Substitutions in a nanobody designed against a bacterial four helix bundle protein

The target was a bacterial four helix bundle protein, or possibly one domain of it, with the sequence: MTEKELFIKNFKNRTKKFAVDIIALCDSLKESKATPVVTYQLIKSSSSTGANYRAACRARSKSEFFSKICIVVEEADESEYWLEIINDANLSNNKEELSRLTQEANEITKIMAKAKNSTYGK

The starting nanobody, numbered sequentially rather than by an antibody scheme, was: QVQLQESGGGLVQAGGSLRLSCAASGTTISNYIMGWYRQAPGKERELVAGITTDGDSDYADSVKSRFTISRDNAKNTVYLQMNSLKPEDTAVYYCAALKYDDYSFKYWGQGTQVTVSS

Predicted structure:
């Protein structure tokens, strides 16, 4: 086993857990006209984050890897946005979990942005 | 900053067991991938066991089924249980923590000597 393989194993699990935790958060949101719309978008983007990371790990070329990682960055960043909307619109009673997941989305974005930027570098 | 301190090394007869501990300070290890490396004289340092943040482990083929890595986030500590030890396991063992934004381990312990006599 290599350090890269260990990181990939960890990050696949981390992005999957992120999506599952988002689903749990969404199930706990206050009822409102906004909640169904935000829930749909957030679950979609958070699930897509992990799915596209898995696809990036199966990439057949550097170009395909870069394309998939760009999508991971975009979907993670979009997930952070919807979490901010949940906060600013006061849709969650679970402020600690909301804050944790918002930070997690930000960290996933940063980690994948670094992977994106290093793909054609050294 | 992050400091890692290994303990539990020593001299043991072939077939014996040792448990290594790695106590961390300066951060919580719950957000780090943790690994155990070893370096025998004249050889390159090799990764022998790793554990993900959520507790999934992986091992080098040479130690698989004999070594078990575990973590206790409450004690901020990582363990390596080494069973059925062989003379070939003689090395300095290092604990390491992997930074999220880097594919290489960033923090290293000082190492603990394990010597397996025949």
């Amino acid at each position: 086993m290599t350090e890269k393989e260990l990181f990939i194993k960890n990050f696949k699990n981390r992005t999957k857990k992120f999506a599952v935790d988002i689903i749990a958060l969404c199930d706990s949101l206050k009822e409102s006209k906004a909640t169904p719309v935000v829930t749909y978008q957030l679950i979609k983007s958070s699930s897509s984050t992990g799915a596209n990371y898995r696809a990036a790990c199966r990439a057949r070329s550097k170009s395909e890897f870069f394309s998939k990682i760009c999508i991971v960055v975009e979907e993670a960043d979009e997930s952070e946005y919807w979490l901010e909307i949940i906060n600013d619109a006061n849709l969650s009673n679970n402020k600690e979990e909301l804050s944790r997941l918002t930070q997690e989305a930000n960290e996933i974005t940063k980690i994948m942005a670094k992977a994106k930027n290093s793909t054609y570098g050294k | 900053q992050v400091q890692l301190q290994e303990s539990g090394g020593g001299l043991v007869q072939a077939g014996g067991s040792l448990r290594l501990s790695c106590a961390a300070s300066g951060t919580t290890i719950s957000n780090y991938i943790m690994g155990w490396y070893r370096q025998a004289p004249g050889k390159e340092r090799e990764l022998v066991a790793g554990i993900t943040t959520d507790g999934d482990s992986d091992y080098a083929d040479s130690v698989k089924s004999r070594f078990t890595i575990s973590r206790d986030n409450a004690k901020n500590t990582v363990y390596l249980q080494m069973n059925s030890l062989k003379p070939e396991d003689t090395a300095v063992y290092y604990c390491a923590a992997l930074k999220y934004d880097d594919y290489s381990f960033k923090y290293w312990g000082q190492g603990t000597q394990v010597t397996v006599s025949s």

All structures were predicted, and every binding outcome was computed from those models rather than measured.

Design 1. Swapping in p.Tyr103Pro was predicted to make the nanobody a stronger binder of the target. In CDR3, proline lay against target Phe7 as tyrosine had, while binder Leu98 and Lys106 gained contact with target Glu3. The aromatic ring was evidently dispensable, and proline may have stiffened the loop while still offering Phe7 a nonpolar surface. This design became the incumbent.

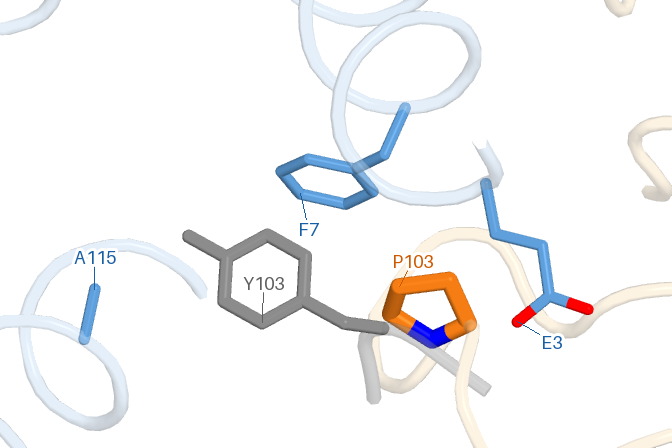
Binder p.Tyr103Pro with target Glu3, Phe7 and Ala115, showing the old side chain in gray, the new one in orange and target residues in blue. Throughout, dashed lines are the polar contacts of just the one model drawn; the text counts only contacts that most of the models share.

Design 2. Under p.Tyr100Arg, the modelled interface became stronger. The CDR3 tyrosine had rested against target Arg14 and Ile111; arginine kept only the Arg14 contact, bringing two positive charges together. Binder Asp101 and Asp102 gained salt bridges to target Arg14 and Lys114, respectively, although Asp101 also approached the like-charged target Glu107 and binder Leu98 lost target Glu3. A flexible polar side chain may have let the loop settle better on this charged surface. The substitution was carried forward.

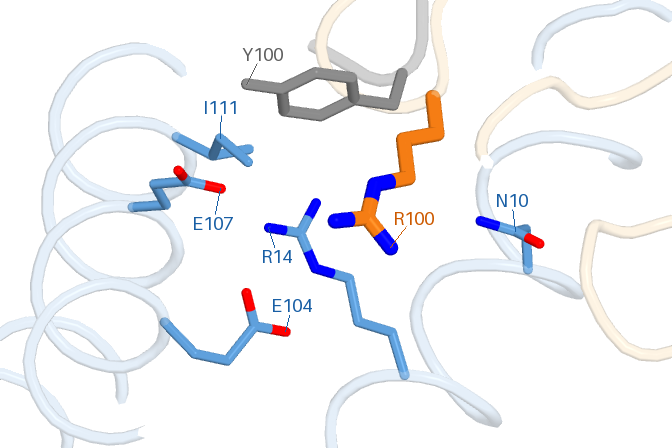
Binder p.Tyr100Arg with target Asn10, Arg14, Glu104, Glu107 and Ile111.

Design 3. The predicted effect of p.Asp102Gln on binding was negative. Neutral glutamine gave up this CDR3 position's salt bridge to target Lys114 and found no lasting partner. Binder Asp101 also lost its bridge to target Arg14, along with its unfavorable approach to target Glu107. The two lost ion pairs plausibly mattered in this version of the loop, and the incumbent remained.

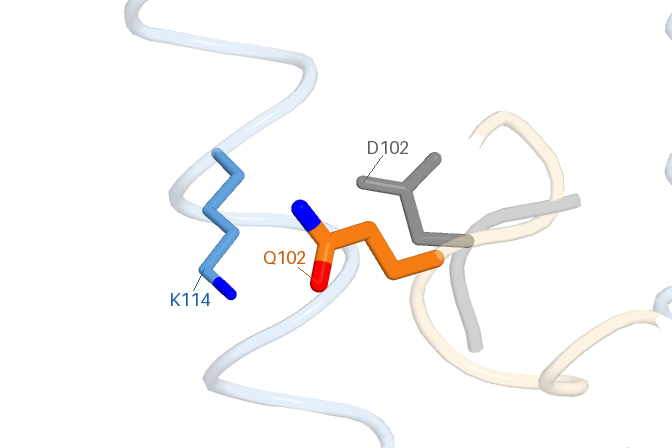
Binder p.Asp102Gln with target Lys114.

Design 4. When the binder underwent p.Asp58His, its complex was predicted to form far less readily. The CDR2 aspartate had lain against target Met1 and Lys9, whereas histidine retained only Met1. A small acidic group may suit the neighborhood of a lysine better than a bulkier ring, although no salt bridge had been modelled there. Asp58 was kept.

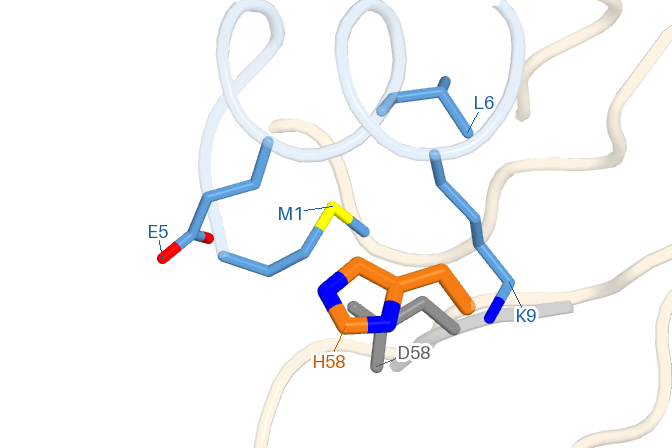
Binder p.Asp58His with target Met1, Glu5, Leu6 and Lys9.

Design 5. Introducing p.Tyr59Phe left the nanobody about as good a binder in the prediction. Either ring at this CDR2 position only grazed target Met1, so the tyrosine hydroxyl appeared to contribute little. The incumbent was unchanged.

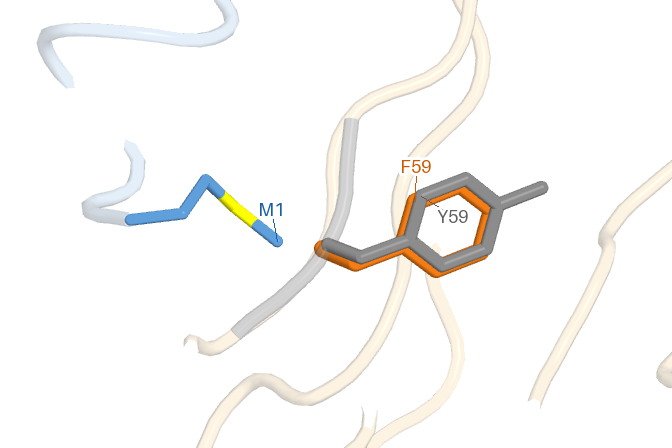
Binder p.Tyr59Phe with target Met1.

Design 6. With p.Gly50Arg, the predicted interface became much weaker. The CDR2 glycine had made slight contact with target Met1 and Leu6, and the variant could not be placed reliably on the target. A long, charged side chain probably had no room so close to these nonpolar residues, but no dependable model was available to show it. Gly50 stayed.

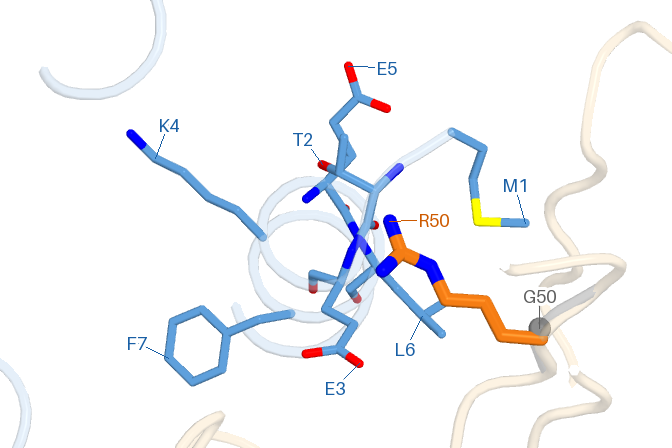
Binder p.Gly50Arg, laid onto the earlier design's pose, with target Met1 through Phe7.

Design 7. The computed effect of p.Ser57Ala was essentially neutral. Serine and alanine alike only brushed target Lys9 from CDR2, suggesting that the hydroxyl did little at the interface. The substitution was not adopted.

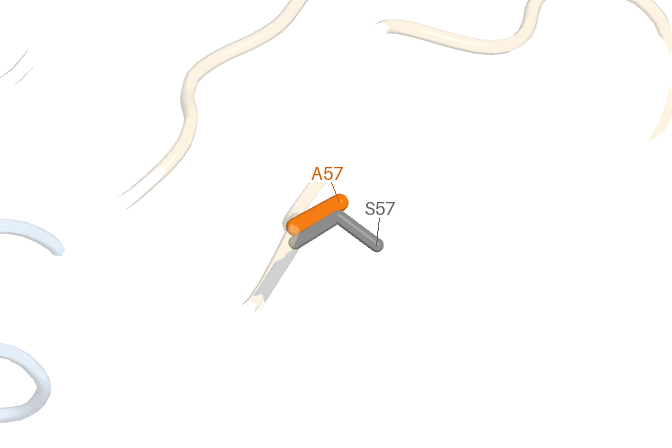
Binder p.Ser57Ala, with no target residue near enough to be drawn.

Design 8. Once the binder carried p.Leu98Met/p.Asp102Gln, both in CDR3, the complex was expected to form more readily. Leucine had scarcely reached target Glu3, whereas methionine pressed against both Glu3 and Phe7. Binder Ile33 gained contact with target Phe7, and binder Phe105 settled against target Glu3 and formed a backbone hydrogen bond to it. Gln102 traded the bridge to target Lys114 for a glancing contact with Phe7, binder Asp101 again left target Arg14 and Glu107, and framework Leu47 lost target Glu3. Because this design differed from design 3 only by Met98, the gain pointed to methionine, whose unbranched chain probably fitted the helix surface more closely. Both substitutions entered the incumbent.

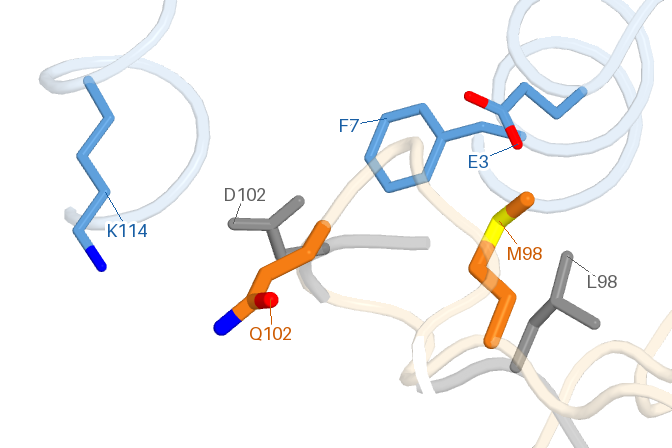
Binder p.Leu98Met/p.Asp102Gln with target Glu3, Phe7 and Lys114.

Design 9. Swapping in p.Arg100Gln gave a binder of about equal predicted strength. In the incumbent, Arg100 lay against target Arg14 and now also formed salt bridges with target Glu104 and Glu107. Glutamine replaced these contacts with a hydrogen bond to target Asn10, and binder Ile33 lost target Phe7. The new bond and relief from charge repulsion may have offset the losses, so a positive charge did not seem essential. Arg100 was nevertheless retained.

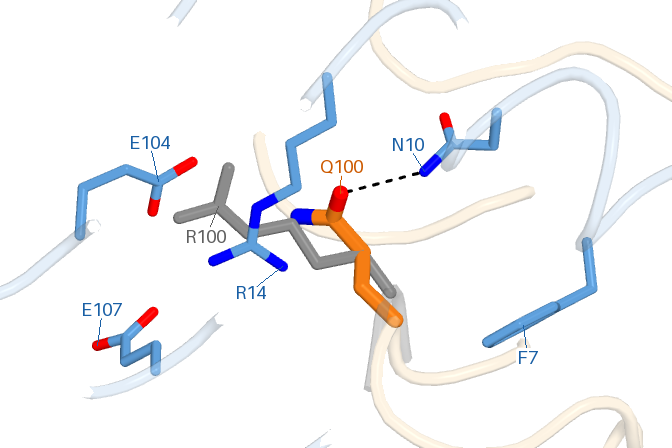
Binder p.Arg100Gln with target Phe7, Asn10, Arg14, Glu104 and Glu107.

Design 10. Under p.Asp54Ala, the modelled interface became neither appreciably stronger nor weaker. The CDR2 aspartate had contacted and hydrogen-bonded to target Asn13, while alanine only skimmed target Asn10 and Asn13. Binder Asp56 lost its hydrogen bond to Asn13 as well. These bonds apparently added little, perhaps because water could satisfy the same groups. The incumbent stood.

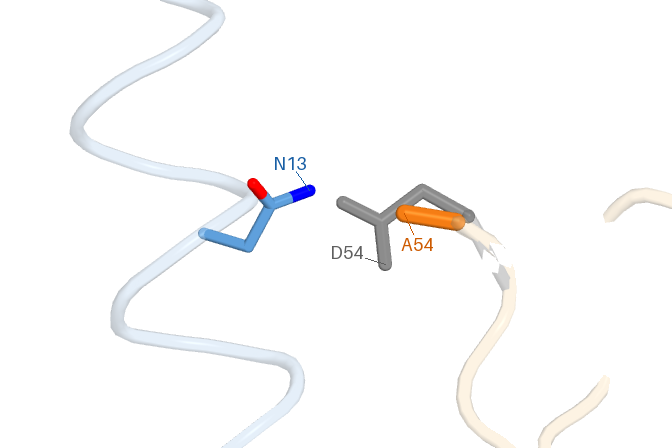
Binder p.Asp54Ala with target Asn13.

Design 11. The effect of p.Asp56His/p.Asp58Gly on predicted binding was negative. In CDR2, His56 preserved the hydrogen bond to target Asn13 and added contact with target Lys9, while Gly58 kept only a trace of the aspartate's contact with target Met1. A cost from removing Asp58 would agree with design 4, but the two substitutions could not be separated, and neither was kept.

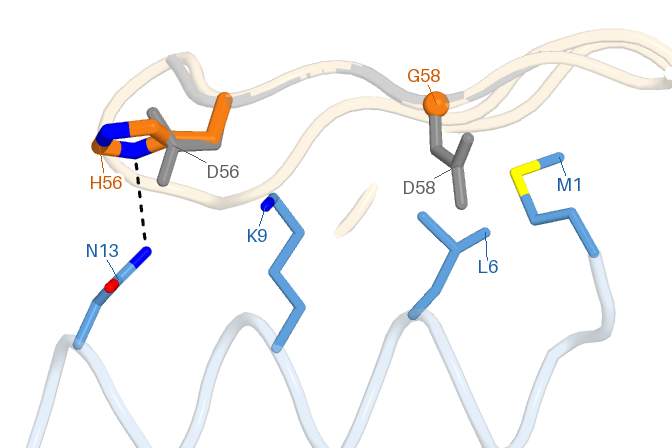
Binder p.Asp56His/p.Asp58Gly with target Met1, Leu6, Lys9 and Asn13.

Design 12. With p.Thr52His/p.Phe105Ser, the complex was predicted to form much less readily. Thr52 in CDR2 had rested against target Lys9 and Asn10, and Phe105 in CDR3 had covered target Glu3 and Leu6, with a backbone hydrogen bond to Glu3. The variant yielded no trustworthy binding arrangement. Histidine may have crowded the helix, serine may have removed needed nonpolar surface, or both. The incumbent was retained.

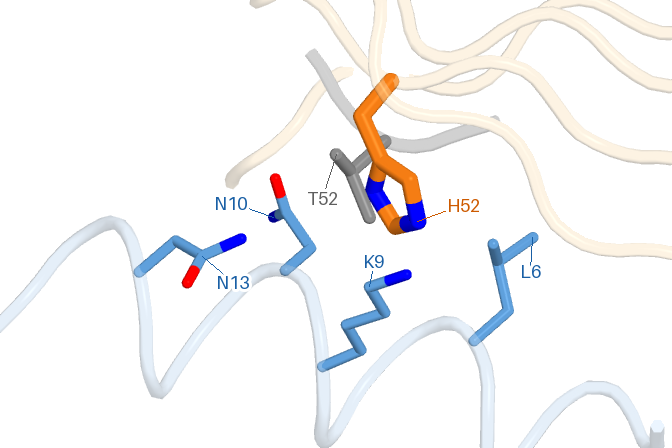
Binder p.Thr52His, one of the two substitutions, with target Leu6, Lys9, Asn10 and Asn13.

Design 13. Introducing p.Ile51Met/p.Arg100Tyr made the nanobody a weaker binder in the prediction. Position 51 in CDR2 remained in marginal contact with target Leu6. The restored Tyr100 lay against target Arg14 and Ile111 without the bridges to Glu104 and Glu107, and binder Asp54 lost its hydrogen bond to target Asn13. Since glutamine had been tolerated without those bridges, a poorer fit of the rigid ring was the likelier explanation, in keeping with design 2, though Met51 may have contributed. Neither substitution was adopted.

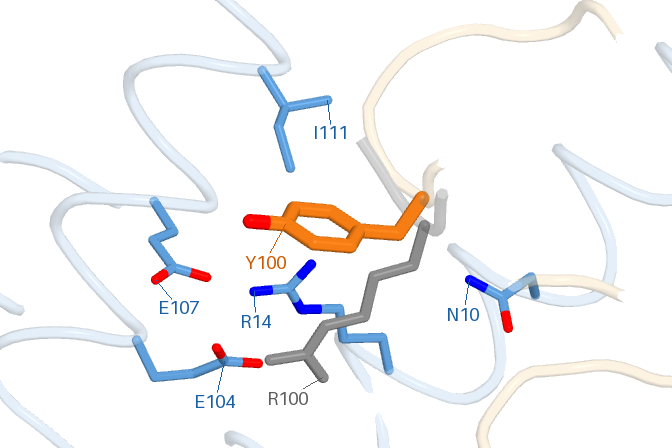
Binder p.Arg100Tyr, one of the two substitutions, with target Asn10, Arg14, Glu104, Glu107 and Ile111.

Design 14. Under p.Thr53Leu/p.Asp101Leu, the computed interface became weaker. Leu53 in CDR2 kept the backbone hydrogen bond to target Asn10 but lost the one made by the threonine side chain. Leu101 in CDR3 kept contact with target Ile111 and added Glu107. Binder Leu47 regained target Glu3, binder Ser57 formed a backbone hydrogen bond to target Lys9, and binder Arg100 exchanged its packing against target Arg14 for another such bond. These gains did not explain the decline, which might have reflected the missing threonine hydroxyl or a nonpolar leucine beside a charged residue. The incumbent remained.

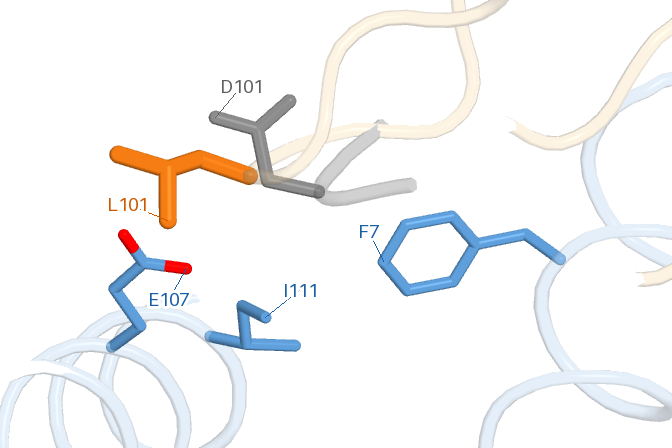
Binder p.Asp101Leu, one of the two substitutions, with target Phe7, Glu107 and Ile111.

Design 15. The predicted effect of p.Met98Ile was strongly negative. Isoleucine lost methionine's contacts with target Glu3 and Phe7 and only grazed Leu6. Binder Ile33 lost target Phe7, binder Phe105 lost its hydrogen bond to target Glu3, and binder Leu47 left target Thr2. New contacts with Glu3 from framework Tyr37 and Leu47, and a salt bridge from binder Lys106, did not compensate. Like leucine, isoleucine is branched and has less reach than methionine, which suggested that shape mattered beyond hydrophobicity alone. Met98 was kept.

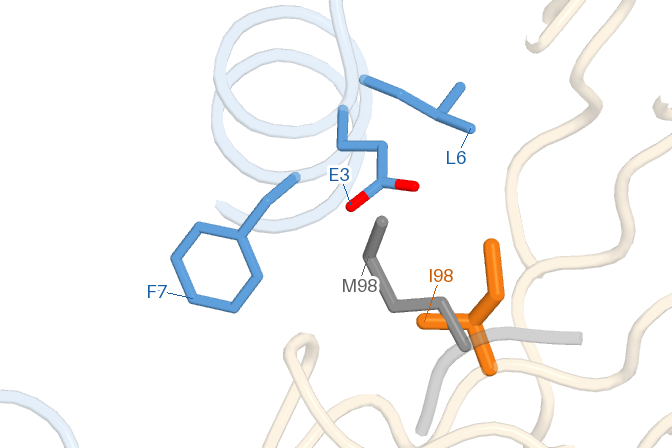
Binder p.Met98Ile with target Glu3, Leu6 and Phe7.

Design 16. When the binder underwent p.Asn31Thr/p.Gln102Asp, its complex was expected to form about as readily. Position 31 in CDR1 had no persistent target contact with either residue. Asp102 brushed target Phe7 as glutamine had and did not recover the bridge to target Lys114, suggesting that its charge mattered little once Met98 was present. The incumbent was unchanged.

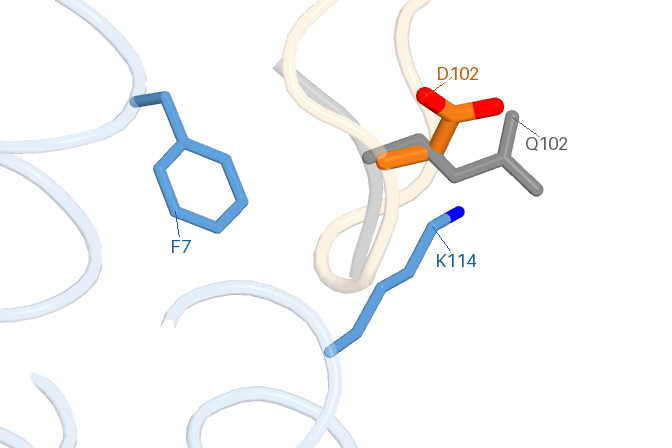
Binder p.Gln102Asp, one of the two substitutions, with target Phe7 and Lys114.

The best design overall was design 8, carrying p.Leu98Met/p.Tyr100Arg/p.Asp102Gln/p.Tyr103Pro. It was predicted to bind far better than the starting nanobody, and its interface was modelled with confidence.

Its sequence was: QVQLQESGGGLVQAGGSLRLSCAASGTTISNYIMGWYRQAPGKERELVAGITTDGDSDYADSVKSRFTISRDNAKNTVYLQMNSLKPEDTAVYYCAAMKRDQPSFKYWGQGTQVTVSS

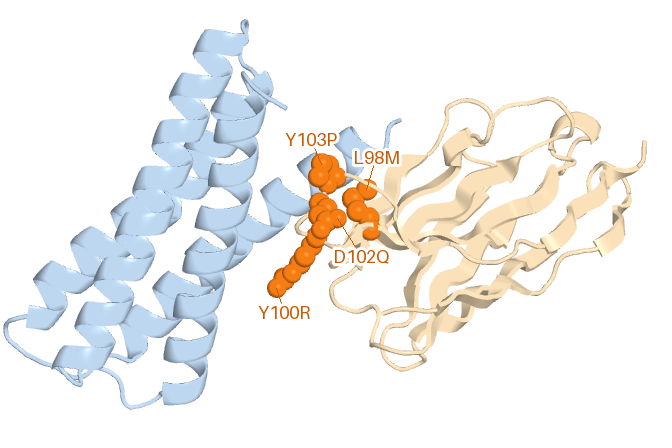
The whole final complex, with the target in pale blue, the binder in pale orange and side chains that differ from the start as orange spheres.

The predictions favored a binder that fitted closely around Glu3, Leu6 and Phe7 on the target's first helix. Unbranched methionine at binder position 98 had the clearest support, with Pro103, Ile33 and Phe105 completing the nonpolar contact. Binder position 100, facing target Arg14, Glu104 and Glu107, favored a flexible polar side chain, with arginine and glutamine faring alike. In CDR2, the models favored keeping glycine at 50 and aspartate at 58, near target Met1. Evidence for the threonines at 52 and 53, beside target Lys9 and Asn10, came only from paired substitutions, as did that for Phe105 and Asp101. Binder positions 31, 54, 57 and 59 tolerated the changes tried, as did 102 once Met98 was in place. The predictions argued against bulk at binder position 50, loss of the aspartate at 58, branched side chains at 98 and tyrosine at 100.